# Fitting an antibody to the helical face of a Pseudomonas peptidase

A single tyrosine is the only aromatic residue at this site, a mostly helical surface of small hydrophobic side chains and scattered acids. The target is a Pseudomonas peptidase, possibly just one domain, and the binder is an antibody Fv.

Target: MPLTKANQQLRRDLKAIALNLEQSCVDLGKLAEKLSDADAIALAGLVGTLYEESSRLAGYADEVKARRIVRGKAQ

Starting Fv: VH: EVQLVESGGGLVQPGGSLRLSCAASGFTYDDYTAHWVRQAPGKGLEWVASIRTKNGKTYYADSVKGRFTISADTSKNTAYLQMNSLRAEDTAVYYCARSPSSGSLSSDDYWGQGTLVTVSS VL: DIQMTQSPSSLSASVGDRVTITCRASQSIHYNLAWYQQKPGKAPKLLIYSDRYLESGVPSRFSGSRSGTDFTLTISSLQPEDFATYYCQQENFLGIWTFGQGTKVEIK

Predicted complex (target, then binder):
């Protein structure tokens, strides 16, 4: 059974946000090449946190596909 | 076709020196990081050193700092590991590898076949 | 420095079993976590890059996943050619690599 339009859109939105966060992590990694070693290591910790959030959102998109997360109708 | 070929391994006495080479073909080192990784007999993989060829920055494992020097000659498309003050615990197969610049999502890692370094009286 | 704690250090399994290997990073890392397979006398072979993407030519029974600082390699149905040692590997922004201790997968 296909997802409802609302849930198809939710899944697409979660995947798009996760991809945007991943791309931001890549771009920050390129900037790290210009930093001192200490600043690059500090930045890596922050980027790791952003990457964790991206991974969580990608996981939520999978749960929408599996119908473990469902956007209901407004009341 | 990408290839990395290590050479320069052999038998050396404690306190001696060896220079390993990693000749690259099928790509240029310009936009890559070169790595040396070693594996002692029956043990796991241990990172040794890296060089960013674009800016020449080098990084070393604590176990080799002050004794080993990684370098690259982009005109010869070759990375090197100068190993001085060798100890028995440096005995290992030494692999060279490359990775793309930091932050890449690509699967652009390649490994050589390894060269054996034996440090023994 | 980032440490990668890999578990188990060894396991015994039968052909067809589902096998799971875990790496834990000592702190948050960026997405550059890889899984390697190594057979005796051979260079390591890349299986998974960026914690979840399958390298070209690697069978689909291999998969990678992440939950926080915990990373998992799964083999859904173990095959005879999968008996090997597996390593997780992380590259930081400087180009420093850190390997897990390895997991030897042996025939039961």
């Amino acid at each position: 059974m296909p997802l409802t339009k609302a849930n198809q859109q939710l899944r697409r939105d979660l995947k798009a946000i996760a991809l945007n966060l991943e791309q931001s992590c890549v771009d920050l990694g390129k900037l790290a090449e210009k930093l001192s070693d200490a600043d690059a290591i500090a930045l890596a910790g922050l980027v790791g946190t952003l990457y964790e959030e991206s991974s969580r959102l990608a996981g939520y998109a999978d749960e929408v596909k599996a119908r473990r997360i469902v956007r209901g109708k407004a009341q | 076709e990408v290839q990395l070929v290590e050479s320069g391994g052999g038998l050396v006495q404690p306190g001696g020196s060896l220079r390993l080479s990693c000749a690259a073909s099928g790509f240029t080192y310009d936009d890559y990081t070169a790595h040396w990784v070693r594996q002692a007999p029956g043990k796991g993989l241990e990172w040794v050193a890296s060089i960013r060829t674009k800016n020449g920055k080098t990084y070393y494992a604590d176990s080799v700092k002050g004794r080993f020097t990684i370098s690259a000659d982009t005109s010869k498309n070759t990375a090197y590991l100068q190993m001085n003050s060798l100890r028995a615990e440096d005995t290992a197969v030494y692999y060279c590898a490359r990775s793309p610049s930091s932050g890449s999502l690509s699967s652009d890692d390649y490994w050589g076949q390894g060269t054996l370094v034996t440090v023994s009286s | 420095d980032i440490q990668m704690t890999q578990s188990p250090s060894s396991l015994s399994a039968s052909v067809g079993d589902r096998v799971t290997i875990t790496c834990r990073a000592s702190q948050s890392i960026h997405y550059n976590l890889a899984w390697y397979q190594q057979k005796p006398g051979k260079a390591p072979k890349l299986l998974i890059y960026s914690d979840r993407y399958l390298e070209s030519g690697v069978p689909s029974r291999f998969s990678g996943s992440r939950s926080g600082t915990d990373f998992t390699l799964t083999i859904s149905s173990l095959q005879p050619e999968d008996f090997a040692t597996y390593y997780c590997q992380q590259e930081n922004f400087l180009g420093i690599w850190t390997f897990g201790q390895g997991t030897k997968v042996e025939i039961k």

All structures here are computed, and every verdict on binding is a prediction from the modelled interface, not a measurement. Numbering runs sequentially along each chain, without an antibody numbering scheme.

## 1. Heavy-chain 52 and 59, light-chain 30

The first candidate combines heavy-chain R to H at position 52, heavy-chain Y to N at position 59 and light-chain H to S at position 30. R52 grazes target E33, Y59 hydrogen-bonds and packs against target D37, and H30 brushes target V47, G48 and Y51.

It underperforms the starting design in silico. No reliable pose emerges, and no single replacement can be blamed.

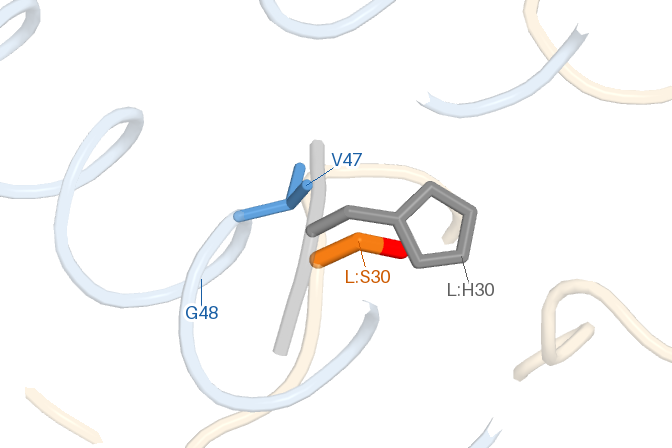
Light-chain H to S at position 30 near target V47 and G48, with the old side chain gray, the new orange and target residues blue. In every panel, a dashed line is a polar contact in that particular model; only those that persist from model to model count as bonds in the text.

## 2. Heavy-chain 59, light-chain 31

Heavy-chain Y to R at position 59 changes target D37's partner, while light-chain Y to F at position 31 alters a ring lying against target C25, V26 and Y51.

Predicted binding is reduced, and the pose is uncertain. Both replacements remove a tyrosine hydroxyl, but their effects cannot be separated.

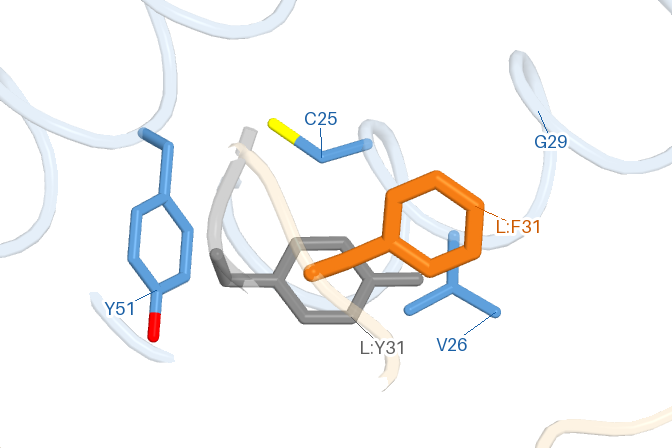
Light-chain Y to F at position 31, with target C25, V26, G29 and Y51.

## 3. Light-chain 32

Light-chain N to G at position 32 removes a CDR-L1 side chain with no stable target contact.

The modelled interface improves greatly, making this the working design. G32 only grazes target Y51, but heavy-chain N55 and S102 gain hydrogen bonds to the backbone of target E33 and G29, respectively. Light-chain D51 loses target Y51, and light-chain R52 loses target E22. Glycine's small size or flexibility probably lets the Fv settle differently.

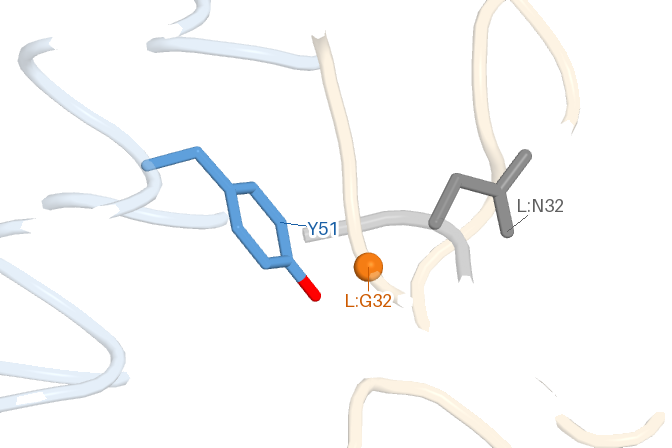
Light-chain N to G at position 32 near target Y51, with the old binder overlaid on the new pose.

## 4. Heavy-chain 102

Heavy-chain S to P at position 102 replaces a CDR-H3 serine that hydrogen-bonds to target E33 and the backbone of G29 and K30.

This candidate underperforms in silico. Proline merely brushes target V26, and heavy-chain N55 loses its hydrogen bond too. In this background, little seems to offset the missing polar contacts.

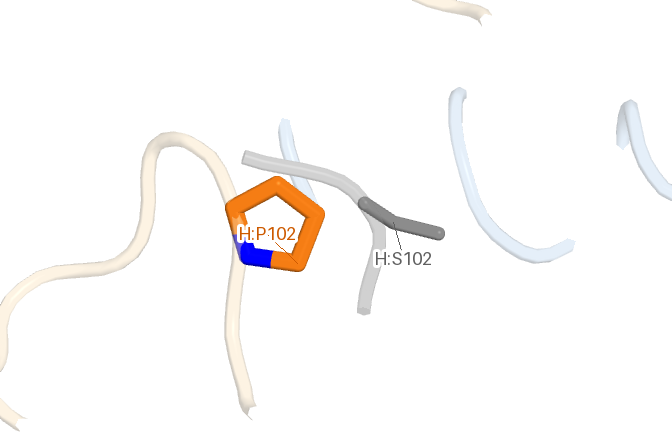
Heavy-chain S to P at position 102, with the old binder overlaid on the new pose.

## 5. Heavy-chain 59

Heavy-chain Y to F at position 59 keeps the ring that rests on target D37 but removes the hydroxyl bonded to it.

Predicted binding is sharply reduced, with no dependable pose. Since only the hydroxyl differs, that hydrogen bond is probably an anchor.

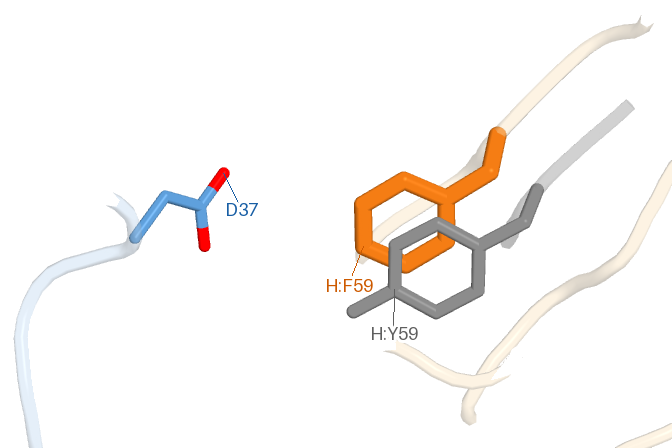
Heavy-chain Y to F at position 59 beside target D37.

## 6. Light-chain 94

Light-chain L to N at position 94 changes a CDR-L3 residue packed against target D37 and I41.

The modelled interface deteriorates badly, and the Fv cannot be placed with confidence. A polar amide is presumably a poor substitute for leucine against isoleucine.

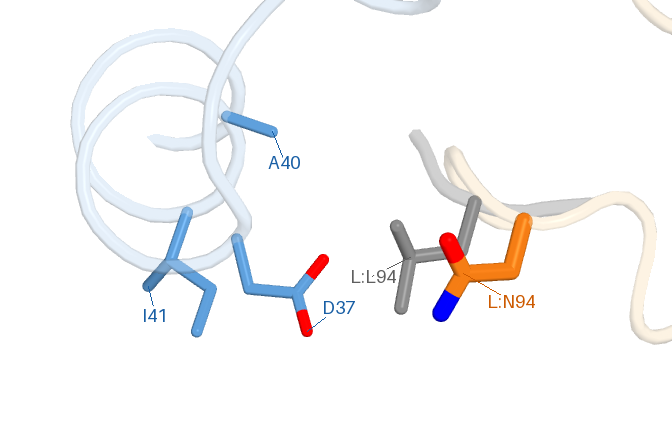
Light-chain L to N at position 94, with target D37, A40 and I41.

## 7. Light-chain 32

Light-chain G to Y at position 32 puts a ring where glycine just reaches target Y51.

The candidate underperforms by a wide margin in silico. Tyrosine packs against target A44 and hydrogen-bonds to its backbone, but the pose shifts, and heavy-chain K57 and S102 lose bonds to the backbone of target L35 and G29. The added bulk apparently displaces the Fv.

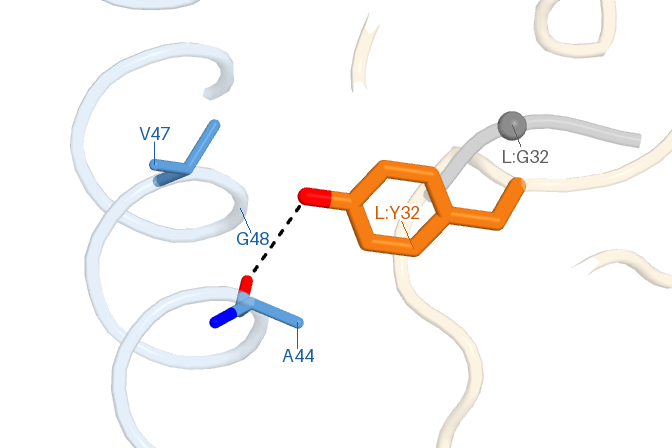
Light-chain G to Y at position 32 near target A44, V47 and G48, with the old binder overlaid on the new pose.

## 8. Heavy-chain 52 and 102, light-chain 93

Heavy-chain R to K at position 52 and S to P at position 102 accompany light-chain F to M at position 93. R52 now forms a salt bridge with target E33, S102 bonds to target G29, K30 and E33, and F93 covers target G29, A32, A40, L43, A44 and V47.

Predicted binding is improved, and all three enter the working design. K52 keeps the salt bridge, P102 makes only glancing contact, M93 lies on target A40, A44 and V47, and light-chain Y31 gains target V47. Proline alone was unfavorable, so its partners may compensate, though neither is tested separately.

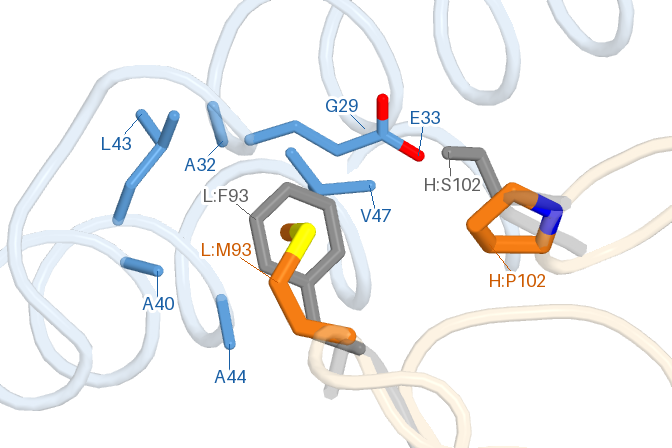
Light-chain F to M at position 93 and heavy-chain S to P at position 102, with target residues including E33, A40, A44 and V47.

## 9. Light-chain 32

Light-chain G to M at position 32 places a flexible side chain where glycine skims target Y51.

The modelled interface deteriorates severely. Methionine finds no lasting partner, while light-chain H30, S50 and D51 lose contacts with target A44, Y51 and S55, respectively. Even flexible bulk seems to disturb the neighbors.

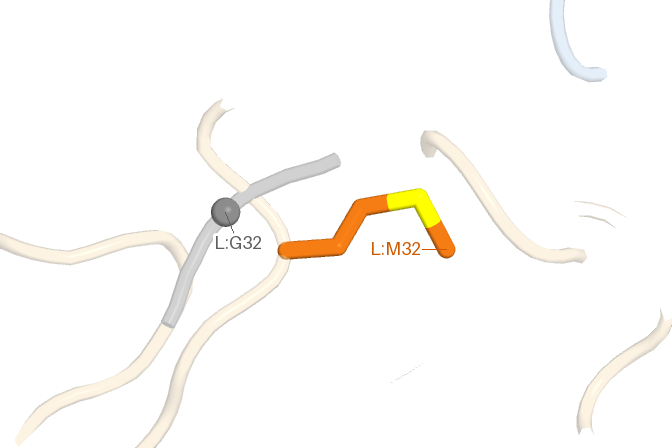
Light-chain G to M at position 32, with the old binder overlaid on the new pose.

## 10. Heavy-chain 31 and 102, light-chain 52

This candidate makes heavy-chain D to Y at position 31, heavy-chain P to V at position 102 and light-chain R to Y at position 52. D31 pairs with target K30 but sits near the like-charged E33. P102 grazes target V26, K30 and E33, while R52 engages target S55, A58 and D62.

Predicted binding is greatly reduced, and no trustworthy pose forms. Removing two salt-bridging residues, D31 and R52, is a plausible cause.

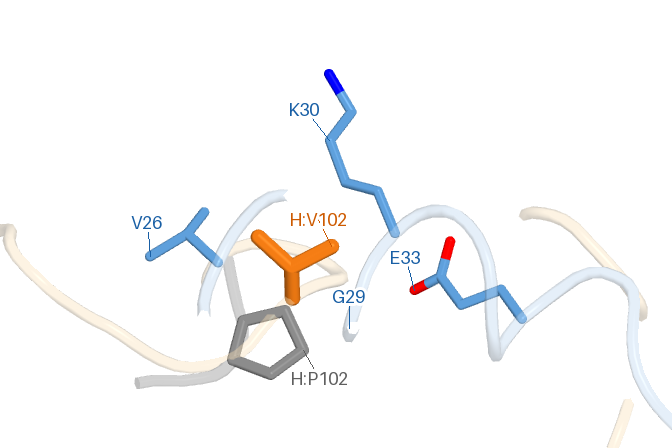
Heavy-chain P to V at position 102, with target V26, G29, K30 and E33.

## 11. Light-chain 32 and 94

Light-chain G to F at position 32 comes with L to F at position 94. G32 skims target Y51, and L94 rests on target D37 and I41.

The pair underperforms heavily in silico, leaving the pose unresolved. Bulk at 32 could suffice to explain this, so phenylalanine at 94 remains unjudged.

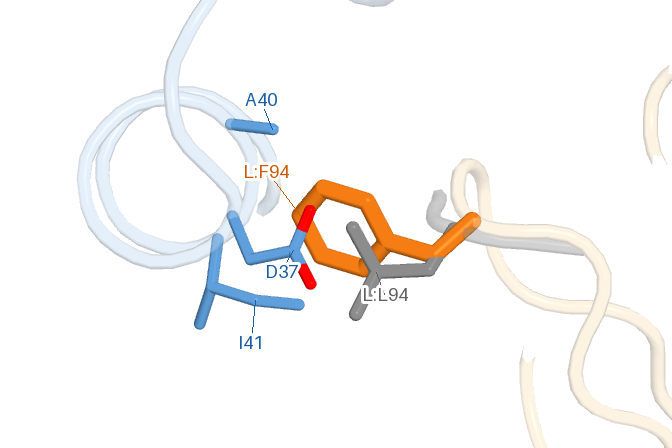
Light-chain L to F at position 94 near target D37, A40 and I41, with the variant overlaid on the earlier pose.

## 12. Light-chain 30

Light-chain H to Y at position 30 enlarges a ring that sits against target A44.

Predicted binding is markedly reduced. Tyrosine keeps that contact, but light-chain Y31 loses target V47, and light-chain R52 loses target A58 and the S55 backbone. The larger ring may nudge the light chain out of place.

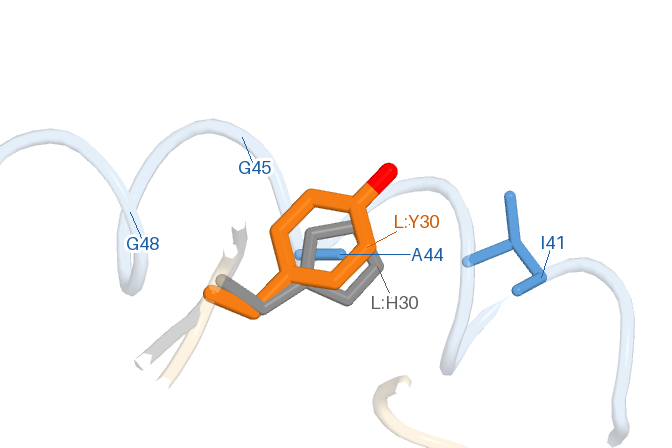
Light-chain H to Y at position 30, with target I41, A44, G45 and G48.

## 13. Heavy-chain 54, light-chain 53

Heavy-chain K to S at position 54 joins light-chain Y to R at position 53. K54 has no persistent contact, and Y53 lightly touches target L19, E22 and A58.

This candidate outperforms the working design in silico and takes its place. S54 hydrogen-bonds to target E33, and R53 forms a salt bridge with target E22. Both give an acid a new partner, so either or both may account for the gain.

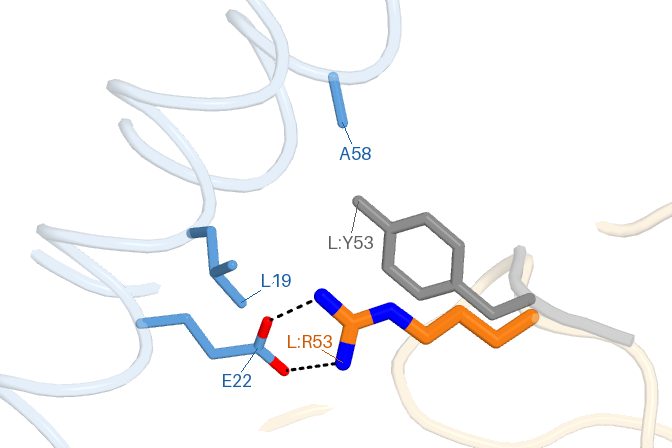
Light-chain Y to R at position 53, with target L19, E22 and A58.

## 14. Heavy-chain 102, light-chain 30 and 93

Heavy-chain P to S at position 102 is combined with light-chain H to Y at position 30 and M to L at position 93. P102 grazes target E33, H30 rests on target A44, and M93 covers target A32, A40, A44 and V47.

The modelled interface deteriorates substantially. S102 bonds to target E33, but Y30 makes only faint contacts, L93 trades target V47 for L43, and light-chain S50 loses its bonds to target E22 and Y51. Y30, already unfavorable alone, is the leading suspect.

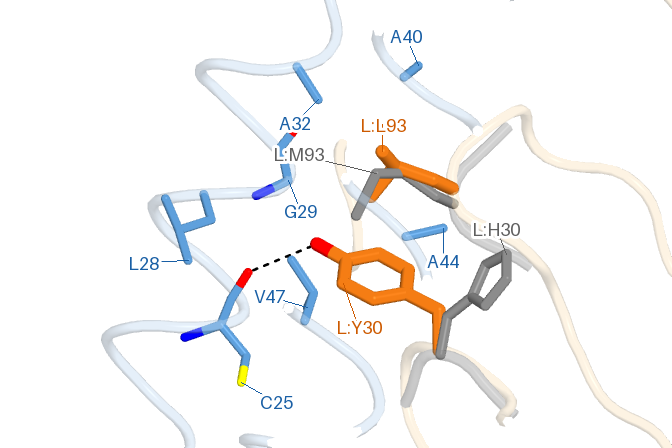
Light-chain M to L at position 93 and H to Y at position 30, with target residues including A32, A40, A44 and V47.

## 15. Heavy-chain 101, light-chain 30

Heavy-chain S to Y at position 101 changes a residue with no steady partner, and light-chain H to F at position 30 changes the ring against target A44.

Predicted binding is strongly reduced. Y101 reaches target K30 and E33, and F30 keeps A44, yet light-chain Y31 loses target V47 and Y51. The resemblance to the Y30 candidates suggests another oversized ring, although Y101 may contribute.

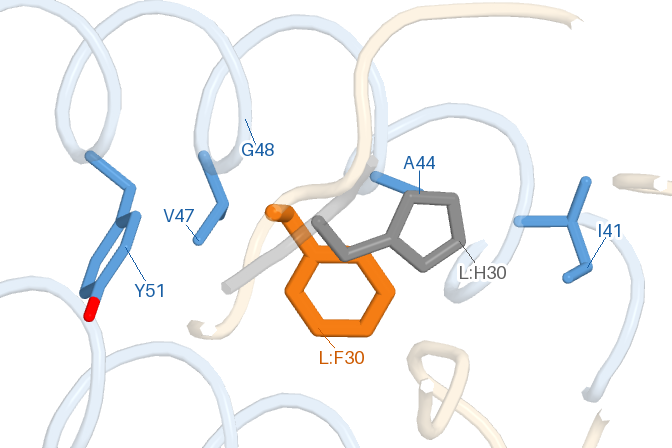
Light-chain H to F at position 30, with target I41, A44, V47, G48 and Y51.

## 16. Light-chain 32

Light-chain G to N at position 32 restores the original residue where glycine brushes target Y51.

The reversal underperforms considerably in silico. Asparagine holds no stable contact, heavy-chain L105 loses target Q23, and light-chain S50 exchanges its hydrogen bonds to target E22 and Y51 for a backbone bond to Y51. Even a modest side chain appears to unsettle the fit.

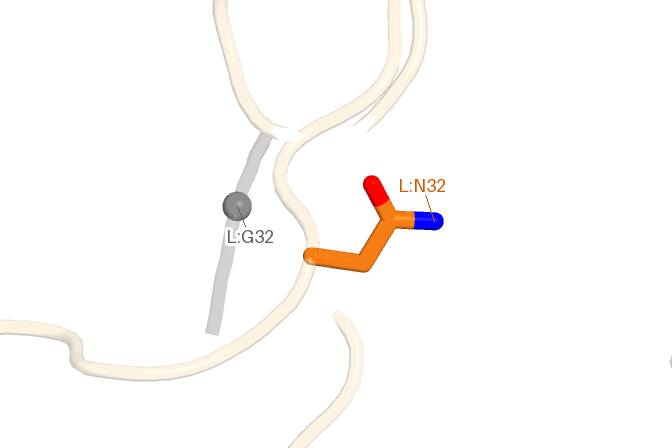
Light-chain G to N at position 32, with the old binder overlaid on the new pose.

## 17. Heavy-chain 34, light-chain 32

Heavy-chain A to M at position 34 accompanies light-chain G to L at position 32. A34 has no regular target contact, and G32 grazes target Y51.

The modelled interface deteriorates steeply. Neither new residue engages the target, the pose moves, heavy-chain K52 loses target E33, and heavy-chain L105 leaves target Q23 and V26. This fits the pattern at 32, though M34's share is unknown.

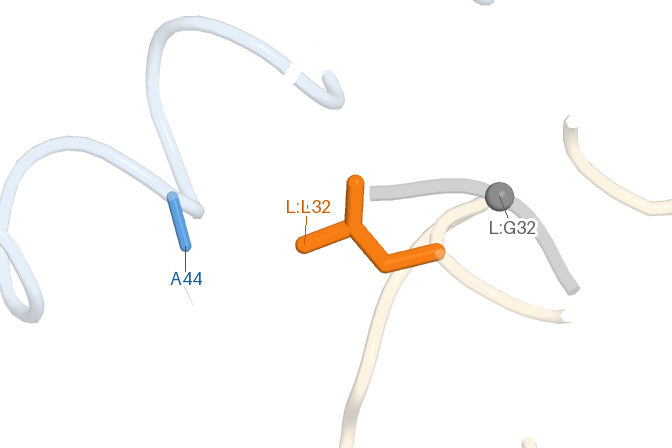
Light-chain G to L at position 32 near target A44, with the old binder overlaid on the new pose.

## What this target wants from a binder

Candidate 13 is the best overall, with a confidently modelled interface and predicted binding far better than at the start. It carries heavy-chain K52, S54 and P102 and light-chain G32, R53 and M93.

Final Fv: VH: EVQLVESGGGLVQPGGSLRLSCAASGFTYDDYTAHWVRQAPGKGLEWVASIKTSNGKTYYADSVKGRFTISADTSKNTAYLQMNSLRAEDTAVYYCARSPSPGSLSSDDYWGQGTLVTVSS VL: DIQMTQSPSSLSASVGDRVTITCRASQSIHYGLAWYQQKPGKAPKLLIYSDRRLESGVPSRFSGSRSGTDFTLTISSLQPEDFATYYCQQENMLGIWTFGQGTKVEIK

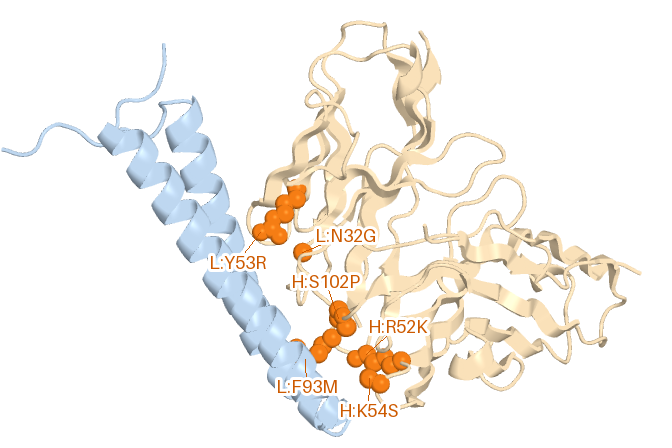
The final complex, with the target pale blue, the binder pale orange and side chains that differ from the start as orange spheres.

The predictions favor positive charges and hydroxyls facing the target's acids. Heavy-chain K52 and S54 meet target E33, heavy-chain K57 and Y59 hold target D37, and light-chain R53 and R52 pair with target E22 and D62, respectively.

Between those acids, the models favor close nonpolar packing: light-chain M93 over target A32, A40, A44 and V47, light-chain L94 on target I41, light-chain Y31 on target V47 and Y51, and heavy-chain L105 on target V26.

They disfavor removing the heavy-chain Y59 hydroxyl, putting asparagine at light-chain 94 or enlarging light-chain H30. Most consistently, they favor glycine at light-chain 32, where leaving room appears to be worth more than any side chain tried.